The starting design is a 67-residue minibinder that lays its first and third helices against a mostly helical face of a bacterial thymidylate kinase. All structures and binding effects described here are inferred by computation, not observed.

Target sequence: MKKPYVISFSGIDGSGKTTQMNNLYEYLSNKGFKVKTTKVQFSALEVIYEYCDRYFGDPCAYHELPPFIVRIGLAYDVTHHYLKIMKEVSEYDFLLCDRHKIDFIAYGMGYGCTKEEMEWVEKILSLVEEPNLIFYFDTELSLSQERILTRKEKEHRIDENIDILTKVRNMFEKIITNKENIQRINANNSKNEVFNEIKERFNSLFTIANNVDKIHFKEY

Starting design: MDEERRIEILHEIWFYIAGIFKDAPDKEEFKTKIRKYLEEFKENNPDLSKEDIEEAEEFVELFLKSI

The two are predicted to dock like this:
């Protein structure tokens, strides 16, 4: 049975990854590939938002909670989501993921989960197969913060301040140091320049033949 | 028990714990309610293995330590 080639778009909030994921979706679809995008829906956050609204007057104030309560609930949501969707995407050539395992590991560590707590988070996430390719969005913290503050759509996440963004980015850098399936993207450039880099990296990694079973993933 | 079912069970436990956390006014009330839930969970799931029960206990204990 055919399995899609799985590509994740990972990085700190405000890095522009969703825009670029949608650009690659259009690019691959226009080339005739069957492409699906996915993003985890978090049932855990609904409970947390309700608590935070009741006790802090702000549904997005979950940074006031012990981080393990938040992060382990998200890890279960992520794992459940990916175990389910991988059964449903056999007809697709590509699955494009708005975040994947490494995002939830990096955010768990960055929000201050202990080593013991992260062992549980990683244990649960270990049930999810690694993506074939990770585009990691390397973004200056000030630019990420600016993008977050100028968004029209207010996500019900807590506004990530520079200290949290710094911690999460440092954890991403630690995680990716020895990973072979990472393509680091300079996300500080214009949207068009960033997408051109993504296309170049994608095309250099793929030998696109008449048969997607000949997709070659090679690090240079 | 397959891994997907195990994840669903642990997810349900988390969801219930978060609901108790939402309703408890302080740490001691939260701890009391969590311990009561854990005993009810064990009583309501007699078919779970000793290892699965111990996993649930470790999970709950980690929450208690985090607060």
């Amino acid at each position: 049975m055919k399995k899609p080639y799985v590509i994740s778009f990972s990085g700190i909030d405000g890095s522009g990854k969703t825009t670029q994921m949608n650009n690659l979706y259009e690019y691959l679809s226009n080339k005739g590939f069957k492409v699906k995008t996915t993003k985890v829906q978090f049932s855990a956050l609904e409970v947390i938002y309700e608590y935070c609204d009741r006790y802090f007057g702000d549904p997005c104030a979950y940074h006031e909670l012990p981080p393990f309560i938040v992060r382990i609930g998200l890890a279960y949501d992520v794992t459940h989501h990916y175990l389910k969707i991988m059964k449903e995407v056999s007809e697709y050539d590509f699955l494009l993921c708005d975040r994947h395992k490494i995002d939830f590991i990096a955010y768990g560590m960055g929000y201050g989960c202990t080593k013991e707590e992260m062992e549980w988070v990683e244990k649960i996430l270990s049930l999810v197969e690694e993506p074939n390719l990770i585009f990691y969005f390397d973004t200056e913290l000030s630019l990420s913060q600016e993008r977050i503050l100028t968004r029209k759509e207010k996500e019900h996440r807590i506004d990530e301040n520079i200290d949290i963004l710094t911690k999460v980015r440092n954890m991403f850098e630690k995680i990716i140091t020895n990973k072979e399936n990472i393509q680091r993207i300079n996300a500080n450039n214009s949207k068009n320049e960033v997408f051109n880099e993504i296309k170049e990296r994608f095309n250099s990694l793929f030998t696109i033949a008449n048969n997607v079973d000949k997709i070659h993933f090679k690090e240079y | 028990m397959d891994e997907e079912r195990r994840i669903e069970i642990l997810h349900e436990i988390w969801f219930y714990i978060a609901g108790i956390f939402k309703d408890a006014p302080d740490k001691e009330e939260f701890k009391t309610k969590i311990r009561k839930y854990l005993e009810e969970f064990k009583e309501n799931n007699p078919d779970l293995s000793k290892e699965d029960i111990e996993e649930a206990e470790e999970f709950v204990e980690l929450f208690l330590k985090s607060i």

On binder helix 1, I7, L10 and H11 gather around target Y76, and W14 hydrogen-bonds to the backbone of target I69. Further along, binder F21 rests on target Y51, while binder K22 pairs with target E50. From helix 3, F59, L62 and F63 cover a hydrophobic patch formed by the target's F68, I69, I72 and W120. All mutations are in the binder, and each mutant is built from and compared with the working design, the best one so far.

F63I gives a predicted gain and becomes the working design. The phenylalanine touches target F68, I69 and I72, whereas the isoleucine keeps only the first two. Binder F15 also picks up target A44. A compact, branched side chain may fit this patch more comfortably than a ring, though the contacts alone do not settle why.

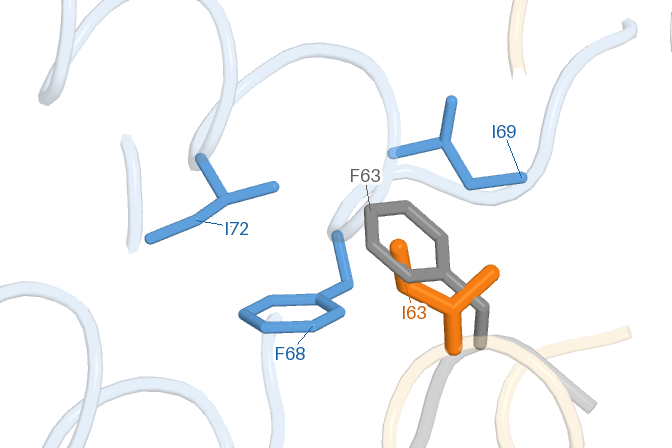
F63I beside target F68, I69 and I72, with the old side chain gray, the new one orange and target residues blue. The close-ups each come from a single predicted structure, whose polar contacts are dashed; the description keeps to bonds found in a majority of the models.

W14Y/F21M leaves the score about level and is not kept. Tyrosine preserves the hydrogen bond to the target's I69 backbone and trades target I48 for I72. Methionine stays on target Y51, exchanging L65 for I69. Both replacements seem to do much the same job as the originals.

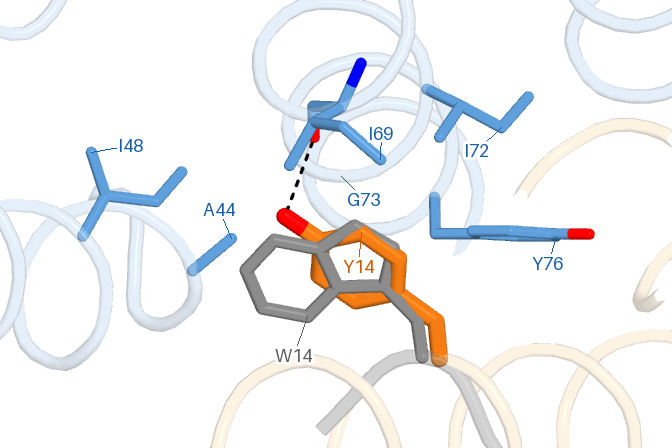
W14Y with target A44, I48, I69, I72, G73 and Y76.

I7L makes no appreciable predicted difference, so isoleucine stays. Leucine gives up target H80 but still meets Y76, T79, I124 and L127, suggesting that this largely nonpolar site accepts either branching pattern.

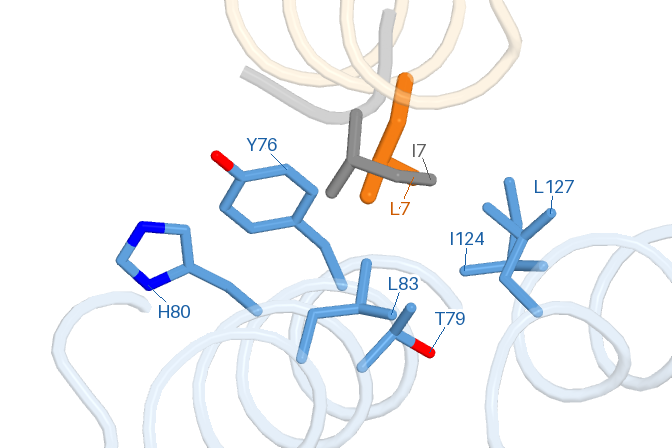
I7L among target Y76, T79, H80, I124 and L127.

E8R/I63Q is far inferior by the score. Binder E8 had rested against target H80, and binder I63 against F68 and I69, but the mutant cannot be placed reliably on the target. A polar amide on a hydrophobic patch is a plausible cause, although the charge reversal at position 8 could also contribute.

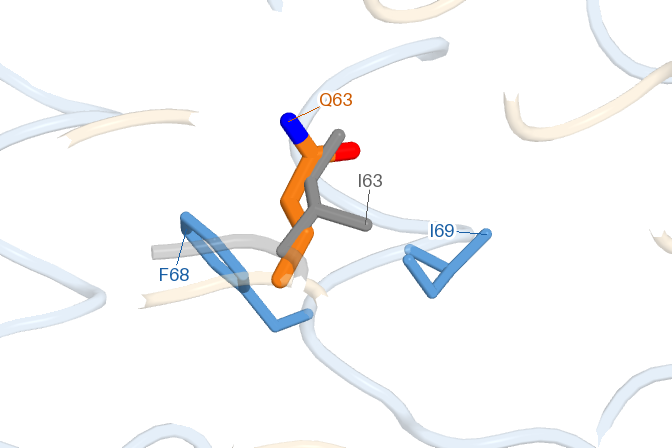
I63Q with target F68 and I69.

F15P brings a predicted loss. Phenylalanine lies against target S43, A44 and V47, while proline makes no lasting contact. The binder shifts, and its I7 leaves target Y76 and T79. Proline lacks the backbone NH that a helix needs, so distortion of helix 1 may matter more than the missing ring.

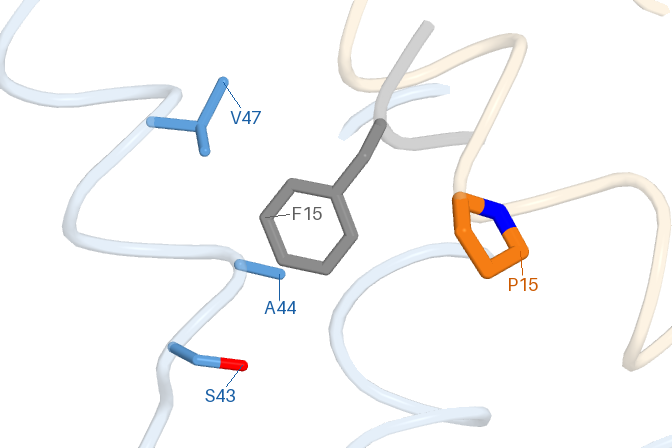
F15P near target S43, A44 and V47.

With E55Y/F59R/L62K, the predicted loss is large. All three original residues touch target W120, and binder F59 and L62 also cover target F68. No dependable binding arrangement emerges for the mutant. Putting two positive charges into this hydrophobic contact is the likely problem, though the mutations are not tested separately.

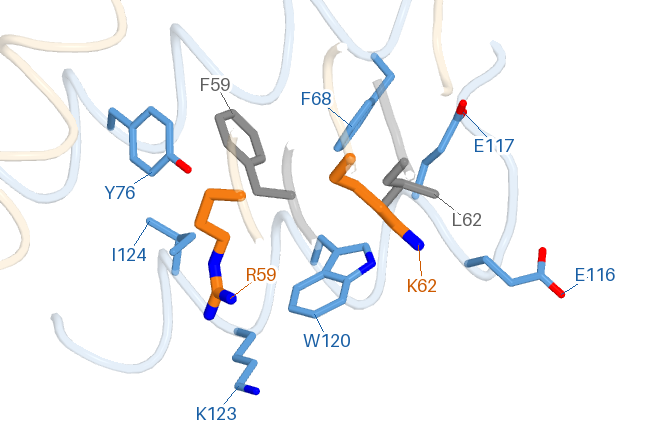
L62K and F59R with target F68, Y76, E116, E117 and W120.

E58N/L62F/I67L is inferior by the score. Asparagine only grazes target W120, where glutamate had packed, and phenylalanine loses leucine's contact with target E117. At the binder's tail, L67 leaves target I69 and just brushes P66. Contact thins at all three sites, so the loss may be shared.

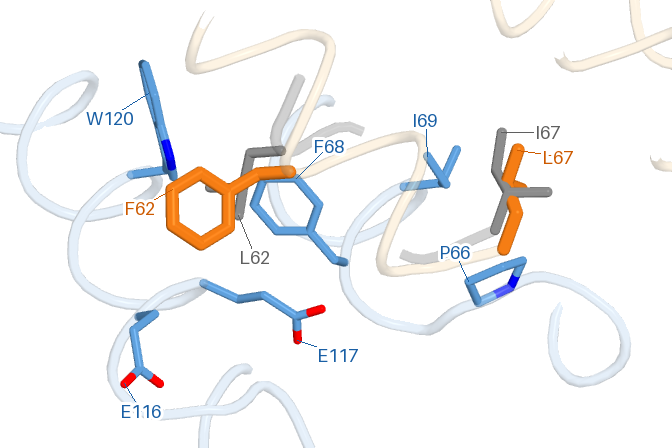
L62F and I67L with target P66, F68, I69, E116, E117 and W120.

I7V scores much like the working design and is set aside. The shorter valine keeps target T79 and H80 but no longer reaches Y76, I124 or L127. The contacts do not explain why this costs so little.

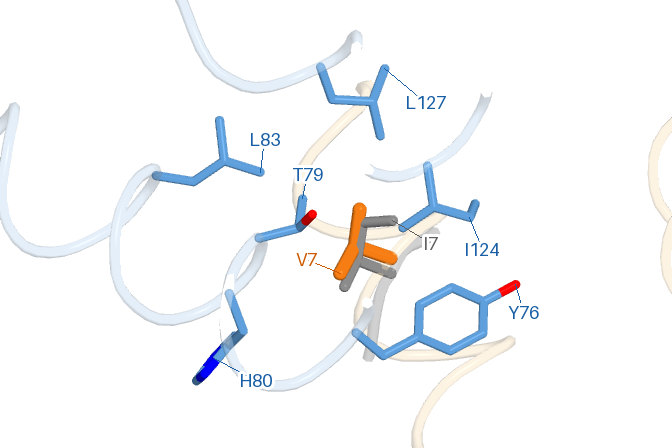
I7V with target Y76, T79, H80, I124 and L127.

For L10I/K22P/E55F, the prediction is essentially unchanged, and none is retained. Binder residue 10 moves from target Y76 to W120 and I124. Proline forfeits lysine's salt bridge to target E50 but packs against target Y51 and Y55, while the new phenylalanine stays on target W120. Added nonpolar contact may offset the lost polar interactions.

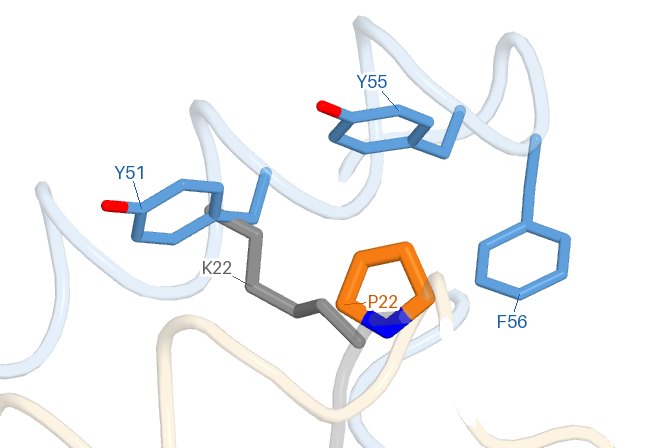
K22P with target Y51, Y55 and F56, the old binder overlaid on the new pose.

A24S/L62T yields a predicted gain, and both mutations enter the working design. Loop residue 24 has no stable target contact in either form. Threonine keeps leucine's packing on target F68, E116, E117 and W120 and adds hydrogen bonds to E116 and W120. Its methyl and hydroxyl groups seem well matched to this border between aromatic and acidic residues, although an indirect effect of A24S cannot be excluded. Binder L10 also moves onto target W120 and I124.

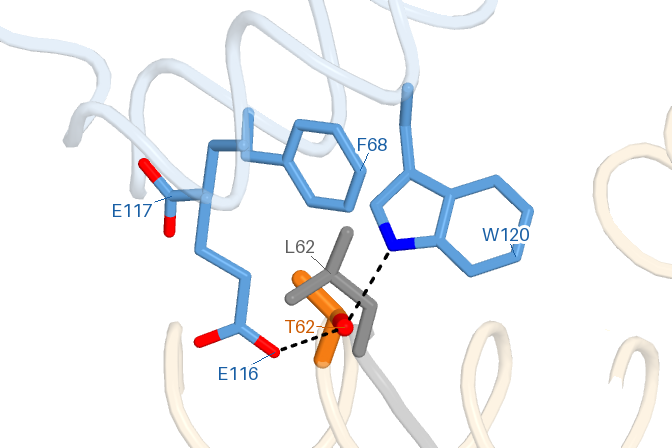
L62T with target F68, E116, E117 and W120.

I7T/H11L/K22R comes out inferior by the score. Threonine holds target I124 and L127 but loses Y76. Leucine still packs on target Y76, and arginine reproduces lysine's salt bridge to target E50 and backbone hydrogen bond to R54. Such modest contact changes do not reveal which mutation is responsible.

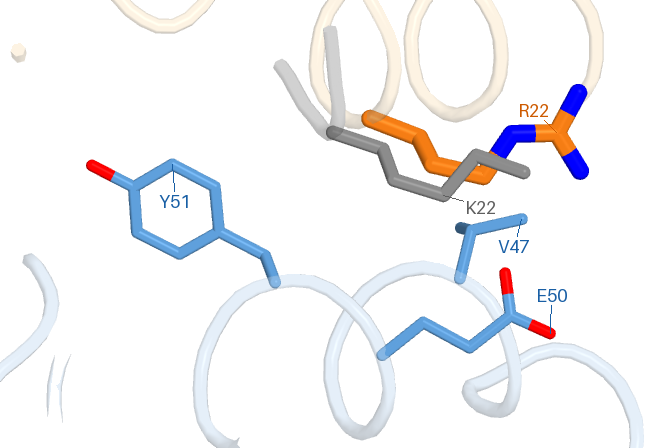
K22R near target V47, E50 and Y51.

W14Y on its own is neutral by the score and is not adopted. Tyrosine loses target A44 but retains the packing on I72 and G73 and the hydrogen bond to the I69 backbone. An aromatic ring bearing a hydrogen-bond donor appears to suffice in either size.

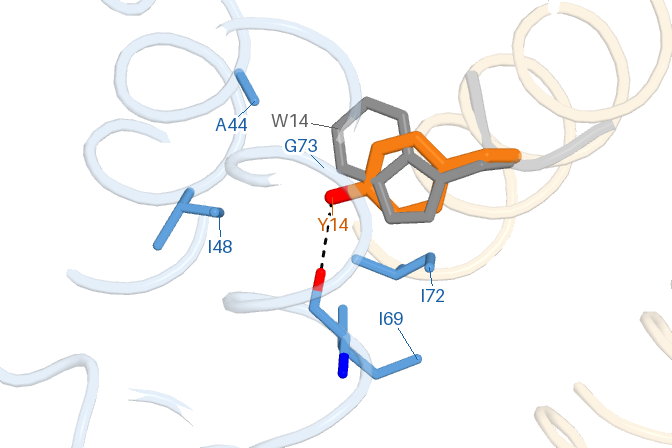
W14Y with target A44, I48, I69, I72 and G73.

I7T/W14Y/A18L produces neither a predicted gain nor a loss, leaving the working design as it is. Leucine packs on target V47, which alanine scarcely reaches, and tyrosine behaves as it does alone. Threonine keeps target Y76 and L127 but drops I124, and binder E4, L10 and E58 also shed contacts. These changes may cancel out.

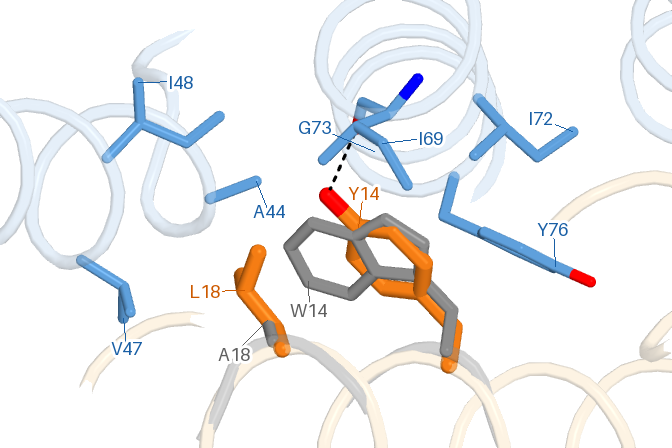
W14Y and A18L with target A44, V47, I69, I72, G73 and Y76.

W14Y/F15G/A18L is far superior by the score and becomes the working design. L18 again packs on target V47, and Y14 now hydrogen-bonds to the backbone of target G73 as well as I69. Position 15 has no steady contact before or after. Elsewhere, binder E3 gains a salt bridge to target K123, the backbone of binder I7 bonds to target Y76, and binder E8 bonds to target H80. Removing the F15 ring may let helix 1 settle more favorably. However, this mutant differs from the previous one both in having G15 and in keeping I7, so glycine cannot take sole credit.

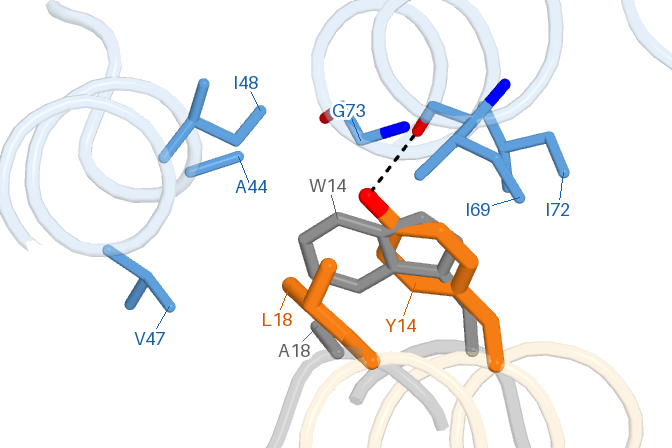
W14Y and A18L with target A44, V47, I48, I69, I72 and G73.

F21I/I67Y results in a predicted loss. Isoleucine stays on target Y51 but swaps L65 for I69, while tyrosine at the tail keeps target P66 and loses I69. Methionine makes the same swap at position 21 in an earlier, neutral mutant, which casts some suspicion on I67Y without proving it responsible.

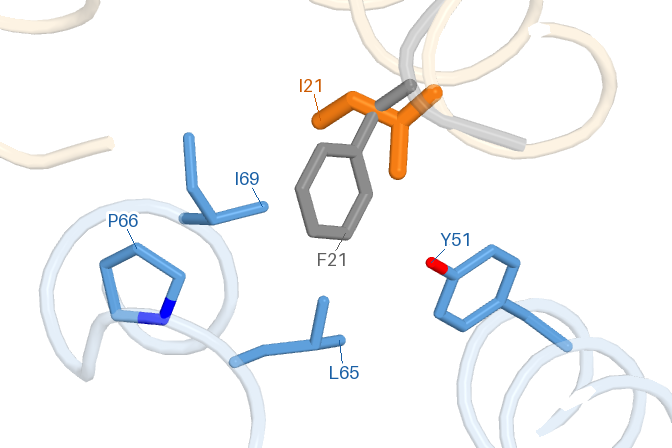
F21I with target Y51, L65, P66 and I69.

The best design overall carries W14Y/F15G/A18L/A24S/L62T/F63I. It is far superior to the start by the score, and its interface is predicted with confidence.

Final design: MDEERRIEILHEIYGYILGIFKDSPDKEEFKTKIRKYLEEFKENNPDLSKEDIEEAEEFVETILKSI

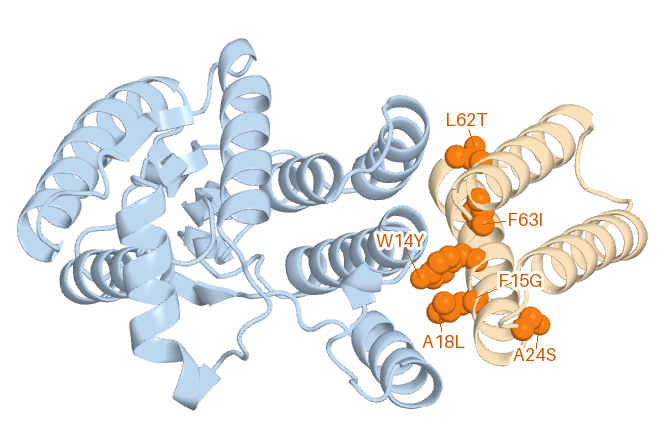
The final complex, with the target pale blue, the binder pale orange and side chains that differ from the start as orange spheres.

For this target, the predictions favor hydrophobic cover over F68, I72 and W120, supplied by binder F59 and a compact I63. At the edge of that patch, a small hydroxyl-bearing residue, binder T62, can bond to target E116 and W120. On helix 1, they favor an aliphatic residue at position 7, an aromatic donor at 14 directed toward the target's I69 backbone, and leucine at 18 against target V47, in combination with glycine at 15. Binder F21 on target Y51 and binder I67 on target P66 and I69 are worth keeping. Salt bridges from binder E3, K22 and K65 to target K123, E50 and E116, respectively, line the rim, though the one from K22 appears replaceable.

The predictions argue against proline at position 15. With less certainty, because these mutations come in groups, they also disfavor charged or amide side chains at 59, 62 and 63, and bulky rings at 62 or 67.